# Fitting a minibinder to a CZB domain-containing protein

The site on this CZB domain-containing protein from Pseudomonas posed a problem of mixed chemistry. Its helices displayed leucines, methionines and aromatic rings alongside charged side chains. A binder had to cover the greasy patches without cutting polar groups off from water, unless it could offer them new partners.

The target sequence: MAQSFSRTTETAVEAMERLHRLAGNMRQGIESSSFRAGIELANLDELSLKFVVYNHVLDASRQQAPNLPDERECRFGRWYYGEANRGMHKQDHFRQIERPHIVVHEQGQQAIQAFSRQALDETLACLGRMEEANLEVMRIVAYVVQEQEAARSCNEFA

The starting minibinder, 64 residues with two helices: MMSRLEFLKKALPRTKKVAPAQLPILAFIDTDAETVEEIIDLFLKYMEAAVKEEEKKEKKEKKK

The predicted pose of the binder on its target:
């Protein structure tokens, strides 16, 4: 039913297509810089989760809950738990990323479950907790990036 | 029970506050912040359009 799509649905499809293209381009460039990948992938994951929920709210014909990746299957999770970062899990701030990142995925899943029950007040609360947790992930990753850049500069002078 | 319109009207201002907070962090790590800003702007326009569409639906229901 292409004629049932609204202007809002067409805008959402366009935004999703641009997001996918951007993520693909950034993945090719990011494979050589693990920390920059982390922040961008967390942002893309949050936007993707929010798009999925809002698409369900706007498209009343949709009845099946979307299948979201868990915290180890998403692009950020593959980076965070990946081989390139194994040594970083010894660093306190890097370890601190794990809990809020798990919360992002837990609250995203709970938002979808609440939406399937038409509990929109609960859906909104879950999305809020998801957003707050994602900001915490980004702030911690930024601290880790600053620490790595400072350590690199210090070693280069020594 | 929260209506769809009430849900969207509460979600939009929060997203307008939270999404731009990401841009300074992205600029710090030398990411293409202009492209990400454009995607965030499209997402916000999507949410604004959703509010307007839901308002139109409620006006039609009141007239009936």
């Amino acid at each position: 039913m292409a004629q049932s799509f609204s202007r809002t649905t067409e805008t959402a499809v366009e935004a999703m297509e641009r997001l996918h293209r951007l993520a693909g381009n950034m993945r090719q460039g990011i494979e050589s810089s693990s920390f920059r990948a982390g922040i961008e992938l967390a942002n893309l994951d949050e936007l993707s989760l929010k798009f999925v929920v809002y698409n369900h709210v706007l498209d009343a014909s949709r009845q099946q809950a979307p299948n979201l990746p868990d915290e180890r299957e998403c692009r950020f999770g593959r980076w965070y738990y990946g081989e390139a970062n194994r040594g970083m899990h010894k660093q306190d701030h890097f370890r601190q990323i794990e809990r809020p990142h798990i919360v992002v995925h837990e609250q995203g899943q709970q938002a979808i479950q609440a939406f399937s029950r038409q509990a929109l007040d609960e859906t909104l609360a879950c999305l809020g907790r998801m957003e707050e947790a994602n900001l915490e992930v980004m702030r911690i990753v930024a601290y880790v990036v600053q620490e790595q850049e400072a350590a690199r500069s210090c070693n280069e002078f020594a | 029970m929260m209506s769809r319109l009430e849900f969207l009207k509460k979600a939009l201002p929060r997203t307008k506050k939270v999404a731009p907070a990401q841009l300074p962090i992205l600029a710090f790590i030398d990411t293409d912040a202009e492209t990400v800003e454009e995607i965030i702007d499209l997402f916000l326009k999507y949410m604004e359009a959703a509010v307007k569409e839901e308002e139109k639906k409620e006006k039609k229901e009141k007239k009936k």

All structures were computed, and every verdict on binding was a prediction from a modelled interface, not a measurement. Each mutant was made from the working design, meaning the best so far, and compared with it.

Mutant 1. Met1 to His, at the binder's N-terminus, left predicted binding essentially unchanged. The methionine had no stable contact with the target, and the histidine only grazed target Asp121, so there seemed little to gain or lose here. The starting sequence remained the working design.

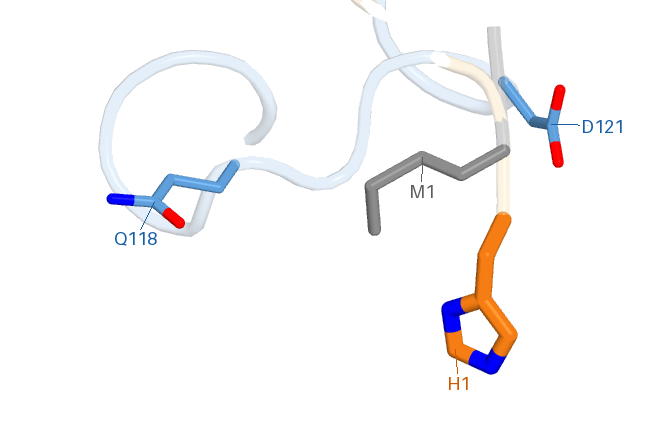
Met1 to His near target Gln118 and Asp121, with the old side chain in gray, the new one in orange and target residues in blue. These views use one predicted model apiece and draw its polar contacts as dashes; the text counts only contacts that most of the models share.

Mutant 2. Val36 to Arg, in helix 2, decreased predicted affinity. The valine had only brushed target Leu22, yet the mutant could not be placed reliably on the target. A long, charged side chain may have been hard to accommodate there, though no contact showed this directly.

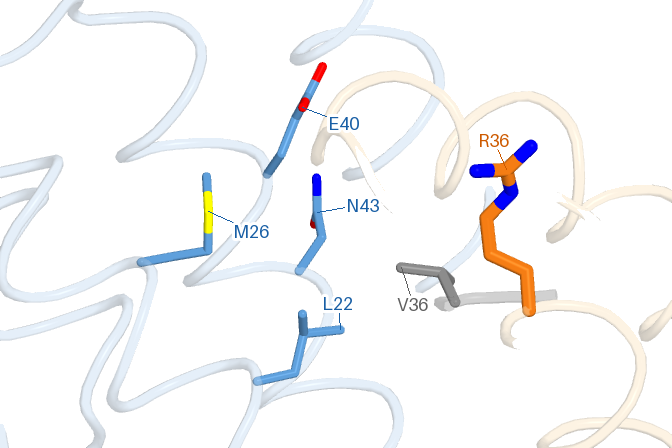
Val36 to Arg, with target Leu22, Met26, Glu40 and Asn43.

Mutant 3. With Ala11 to Gly in helix 1 and Ile39 to Val in helix 2, predicted binding was greatly reduced. The alanine had lightly touched target Tyr54 and Leu124, and the isoleucine had rested against target Leu19. No convincing bound arrangement emerged afterward. Both substitutions removed nonpolar surface, and glycine tends to loosen helices, so either could have been responsible.

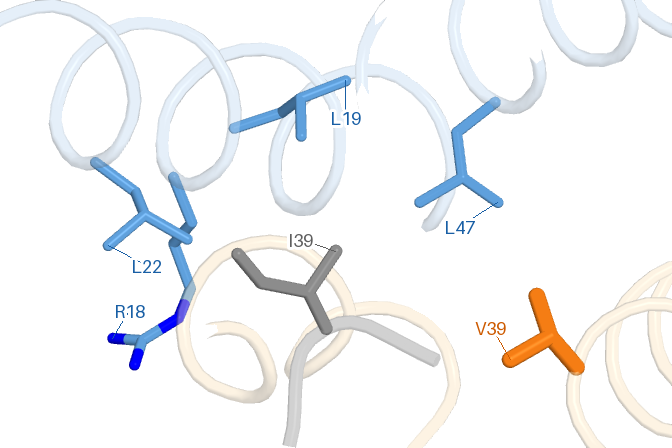
Ile39 to Val laid onto the earlier pose, with target Arg18, Leu19, Leu22 and Leu47.

Mutant 4. Arg14 to Gln, in helix 1, increased predicted affinity. Glutamine kept the hydrogen bond to the backbone of target Leu124 and the contact with target Gly128, while the neighboring binder residue Thr15 gained a hydrogen bond to target Glu131. The shorter, neutral side chain may have let this stretch of helix settle more favorably. This became the working design.

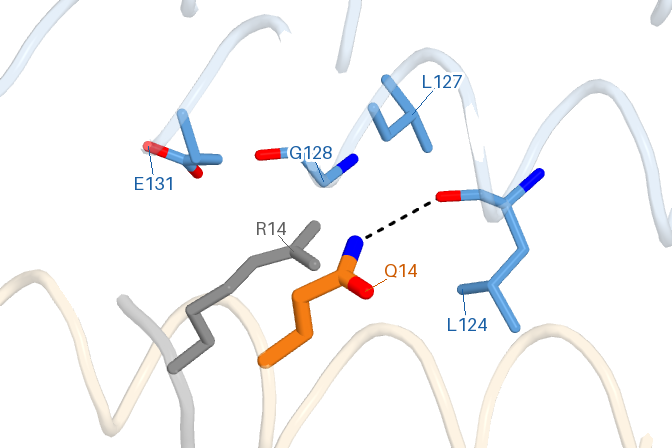
Arg14 to Gln, with target Leu124, Leu127, Gly128 and Glu131.

Mutant 5. Gln22 to Glu in helix 1, with Glu53 to Ala in helix 2, made no real difference to predicted binding. Binder Gln22 had hydrogen-bonded to target Lys50 and Asn134. Glutamate formed a salt bridge with that lysine but sat near the like charge of target Glu131, so attraction and repulsion may have cancelled. Binder Ala53 preserved the contact with target Phe5. Neither substitution was kept.

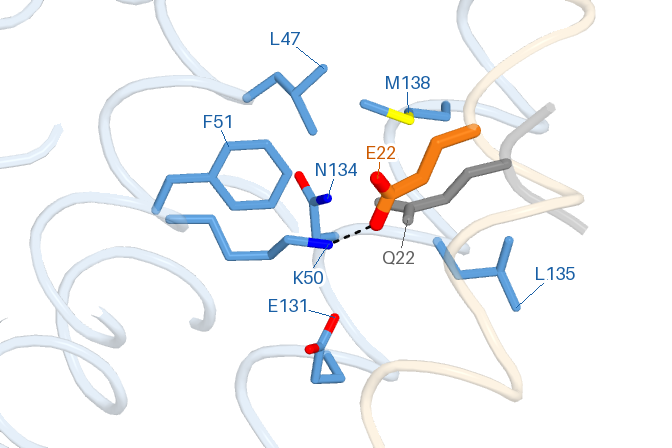
Gln22 to Glu, with target Lys50, Glu131, Asn134 and Met138.

Mutant 6. Ala21 to Phe in helix 1 and Ile39 to Lys in helix 2 sharply decreased predicted affinity. The alanine had lain against target Leu135 and the isoleucine against target Ala15 and Leu19, but the mutant had no dependable binding position. The ring may have been too bulky, the lysine's charge may have been unwelcome among nonpolar neighbors, or both.

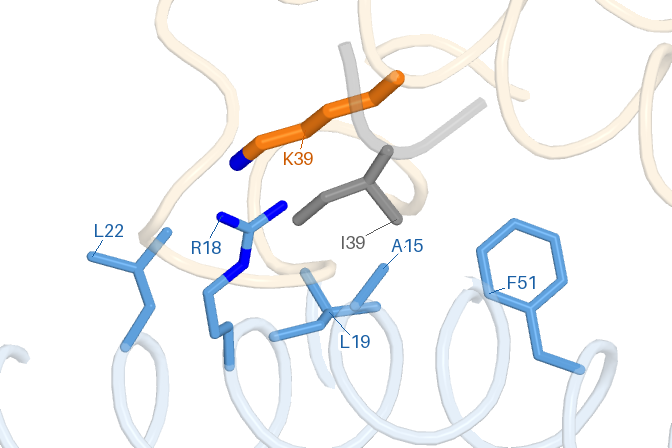
Ile39 to Lys laid onto the earlier pose, with target Ala15, Leu19 and Phe51.

Mutant 7. Gln22 to Arg together with Ile39 to Arg left predicted binding much reduced. The complex could no longer be modelled with confidence. Judging from the old contacts, one arginine would have brought positive charge near target Lys50, and the other would have put it on the nonpolar patch at target Ala15 and Leu19.

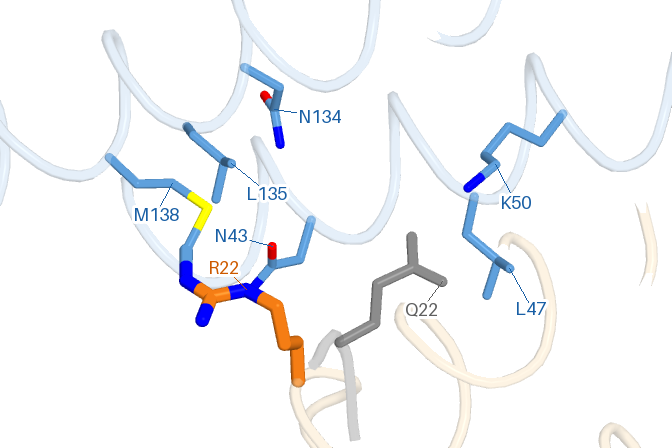
Gln22 to Arg, with target Leu47, Lys50, Asn134 and Met138.

Mutant 8. Gln14 to Ser in helix 1 and Tyr46 to Leu in helix 2 caused a large decrease in predicted affinity. The tyrosine had spanned target Thr9, Ala12, Met16 and Leu58 and hydrogen-bonded to target Asn55, whereas leucine made only glancing contacts. Serine traded the bond to target Leu124 for one to target Glu131, and binder Gln22 lost both its hydrogen bonds. Losing the ring was a plausible cause, but it was not tested alone.

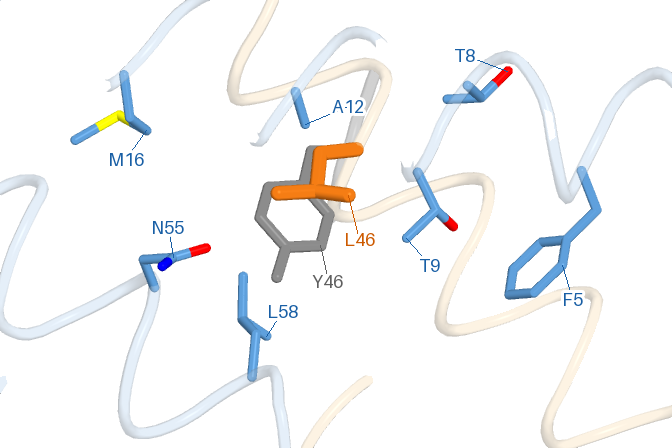
Tyr46 to Leu, with target Thr9, Ala12, Met16, Asn55 and Leu58.

Mutant 9. After Glu53 to Leu, late in helix 2, predicted binding was about the same, and the substitution was not retained. Leucine leaned on target Phe5, as glutamate and alanine had, suggesting that this contact depended little on side-chain chemistry.

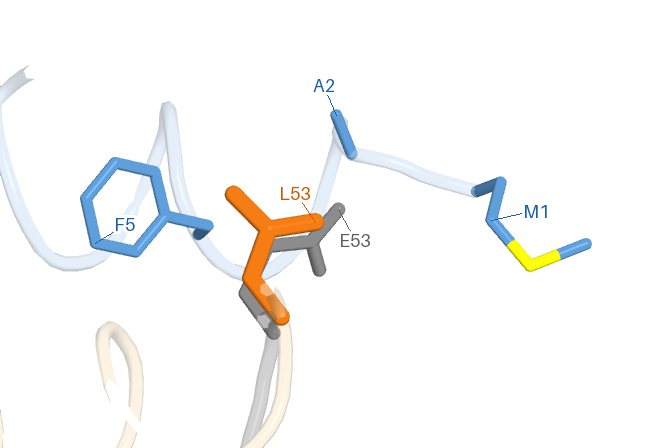
Glu53 to Leu, with target Met1, Ala2 and Phe5.

Mutant 10. Arg4 to Ile and Gln22 to Met, both in helix 1, strongly reduced predicted binding. The arginine's hydrogen bonds to the backbone of target Val57 and Leu58 gave way to a nonpolar contact with target Leu120. Methionine stayed against target Met138 but lacked the bonds to target Lys50 and Asn134. Greasier side chains apparently could not make up for the polar interactions lost across the two positions.

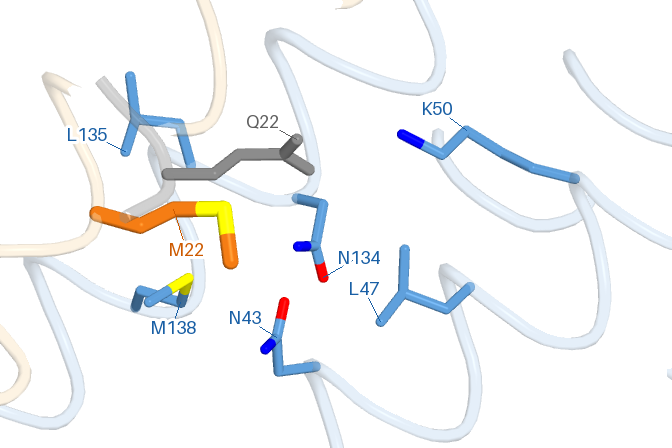
Gln22 to Met, with target Lys50, Asn134 and Met138.

Mutant 11. With Phe7 to Ala and Ile29 to Val, toward opposite ends of helix 1, predicted affinity decreased steeply. The phenylalanine had nestled among target Val57, Leu120, Thr123, Leu124 and Leu127, and the isoleucine had met target Glu40 and Asn43. No reliable pose remained. Emptying the ring's largely hydrophobic pocket seemed the likelier cause, although the two effects could not be separated.

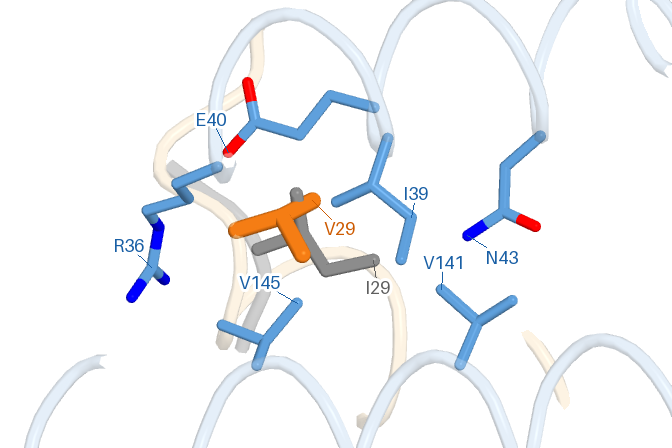
Ile29 to Val laid onto the earlier pose, with target Arg36, Glu40 and Asn43.

Mutant 12. Leu8 to Ala in helix 1, paired with Glu38 to Leu in helix 2, greatly reduced predicted binding. The original residues had only skimmed target Leu58 and Arg18, respectively, yet the mutant's placement became uncertain. Those light contacts did not explain so large a loss.

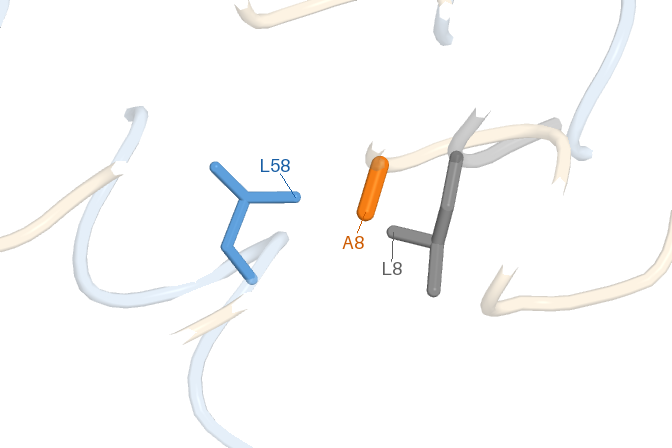
Leu8 to Ala, with target Leu58.

Mutant 13. Phe7 to Tyr, in helix 1, decreased predicted affinity. Tyrosine gained a hydrogen bond to the backbone of target Val57 but lost contact with target Leu127, and binder Arg4 lost its own bond to that valine. Hydrogen bonds from binder Gln14 and Tyr46 also disappeared. The added hydroxyl may have competed with the arginine and shifted the binder.

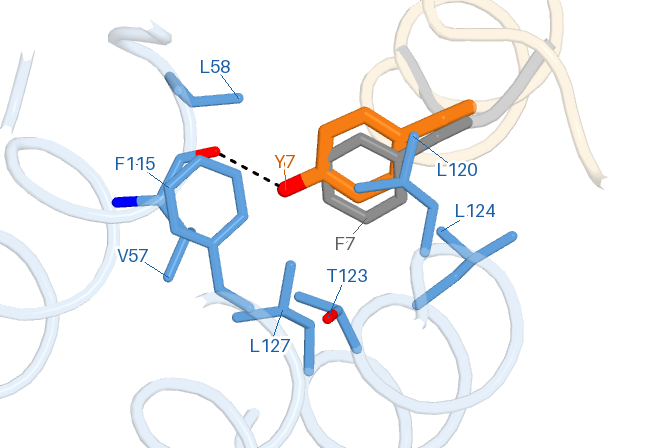
Phe7 to Tyr, with target Val57, Leu120, Thr123, Leu124 and Leu127.

Mutant 14. Arg4 to Glu, a charge reversal early in helix 1, reduced predicted binding. Glutamate found a salt bridge with target Arg62, but it could not donate hydrogen bonds to the backbone of target Val57 and Leu58 as arginine had. Those bonds were apparently worth more than the new charge pair.

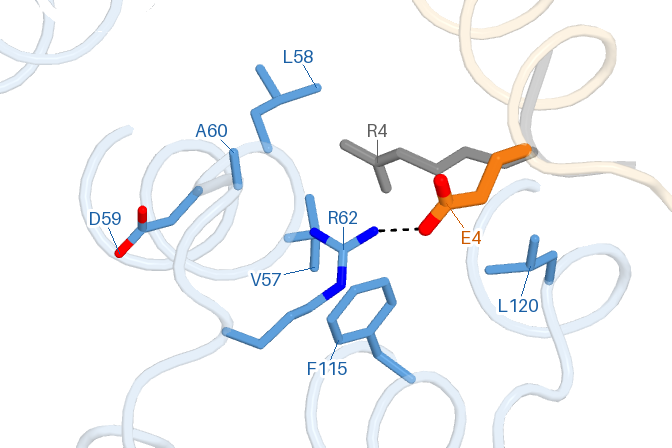
Arg4 to Glu, with target Val57, Leu58 and Arg62.

Mutant 15. With Thr31 to Trp, in the loop between the binder's helices, predicted affinity decreased. Both side chains made only faint contact with target Met26 and Glu40. The large ring added no real packing, and the contacts left the decrease unexplained.

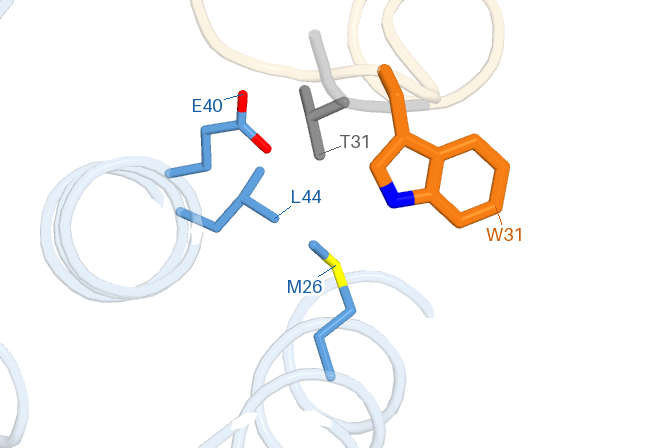
Thr31 to Trp, with target Met26, Glu40 and Leu44.

Mutant 16. Ala11 to Leu and Thr15 to Tyr, a turn apart in helix 1, greatly improved predicted binding. Leucine pressed against target Leu124, which alanine had scarcely reached. Tyrosine gave up the threonine's hydrogen bonds to target Tyr54 and Glu131 and lay against the former instead, while binder Phe43 gained contacts with target Ala12 and Asn55. Fuller packing probably outweighed the lost bonds, though the credit belonged to the pair. Both substitutions joined Gln14 in the working design.

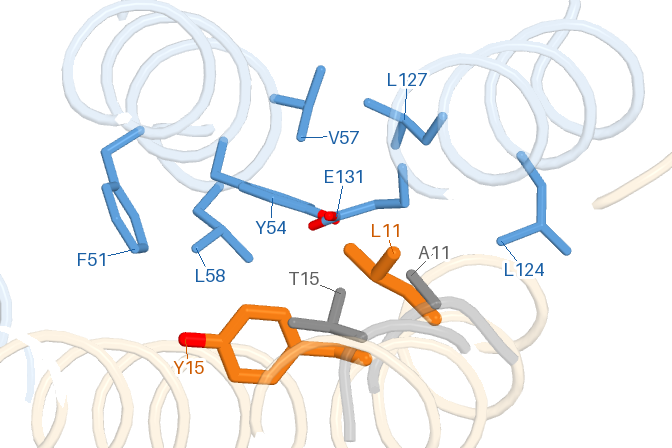
Thr15 to Tyr and Ala11 to Leu, with target Phe51, Tyr54, Leu124 and Glu131.

Mutant 17. Leu26 to Ser in helix 1 and Tyr46 to Asn in helix 2 brought a large decrease in predicted affinity. Serine hydrogen-bonded to target Glu40 but gave up the leucine's contacts with target Leu47 and Met138. Asparagine hardly reached the target, where tyrosine had covered a broad patch and bonded to target Asn55. The two small polar residues probably buried too little surface.

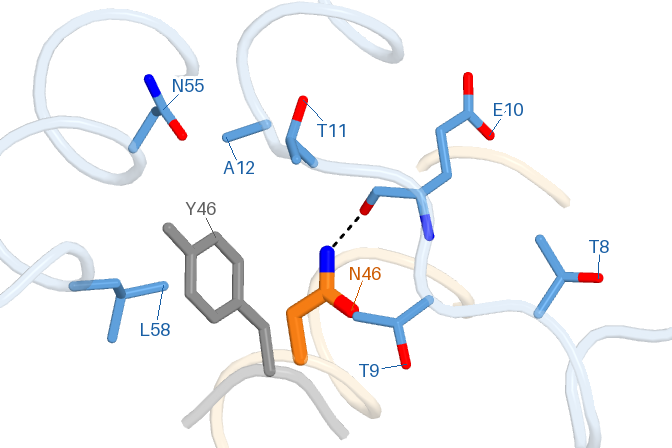
Tyr46 to Asn, with target Thr8, Thr9, Ala12, Asn55 and Leu58.

Mutant 18. Lys10 to Arg and Ile25 to Lys, both in helix 1, reduced predicted binding. Arginine maintained the contact with target Leu124. The isoleucine had rested on target Met138 and Arg139, but the new lysine found no lasting partner, perhaps repelled by that target arginine. This looked like the costlier substitution, although neither was tested alone.

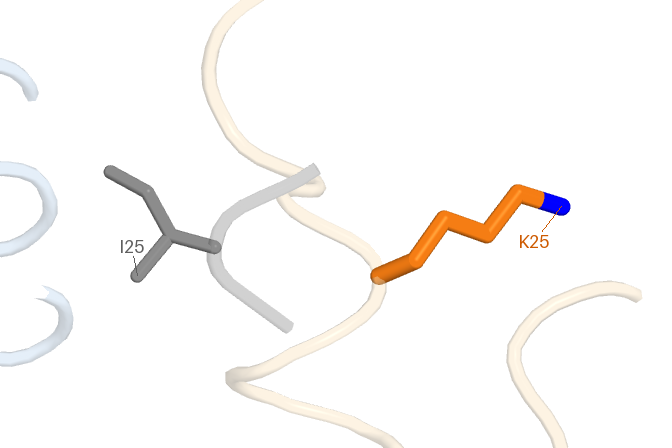
Ile25 to Lys, with the old binder laid onto the new pose.

The best design overall was mutant 16, carrying Ala11 to Leu, Arg14 to Gln and Thr15 to Tyr. Its predicted binding was greatly improved over the start, and its interface was modelled with confidence.

The final sequence: MMSRLEFLKKLLPQYKKVAPAQLPILAFIDTDAETVEEIIDLFLKYMEAAVKEEEKKEKKEKKK

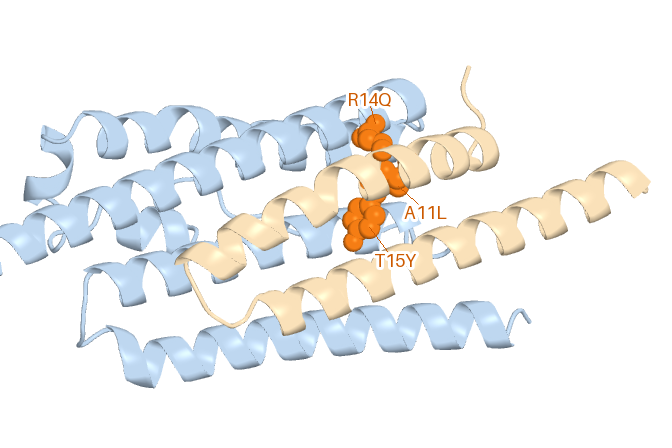
The final complex, with the target in pale blue, the binder in pale orange and the side chains that differ from the start as orange spheres.

For this target, the predictions favored broad nonpolar packing from both binder helices. On helix 1, that meant Phe7, without an added hydroxyl, in the pocket by target Leu120 and Leu127, and the larger pair Leu11 and Tyr15 against target Leu124 and Tyr54. Binder Ile25 and Leu26 covered target Met138. On helix 2, it meant a hydrophobic Ile39 by target Leu19 and the rings of binder Phe43 and Tyr46 near target Ala12 and Leu58. Much of this evidence came from paired substitutions, and Phe43 was never varied.

The favored polar residues had specific partners: binder Arg4 bonded to the backbone of target Val57 and Leu58, and binder Gln14 to that of target Leu124. Binder position 22 accepted glutamine or glutamate, and positions 1 and 53 tolerated the changes tried. The predictions argued against shrinking the aromatic anchors, placing positive charge at binder positions 25, 36 or 39, putting tryptophan at position 31, and giving up established packing or backbone bonds for a new polar contact.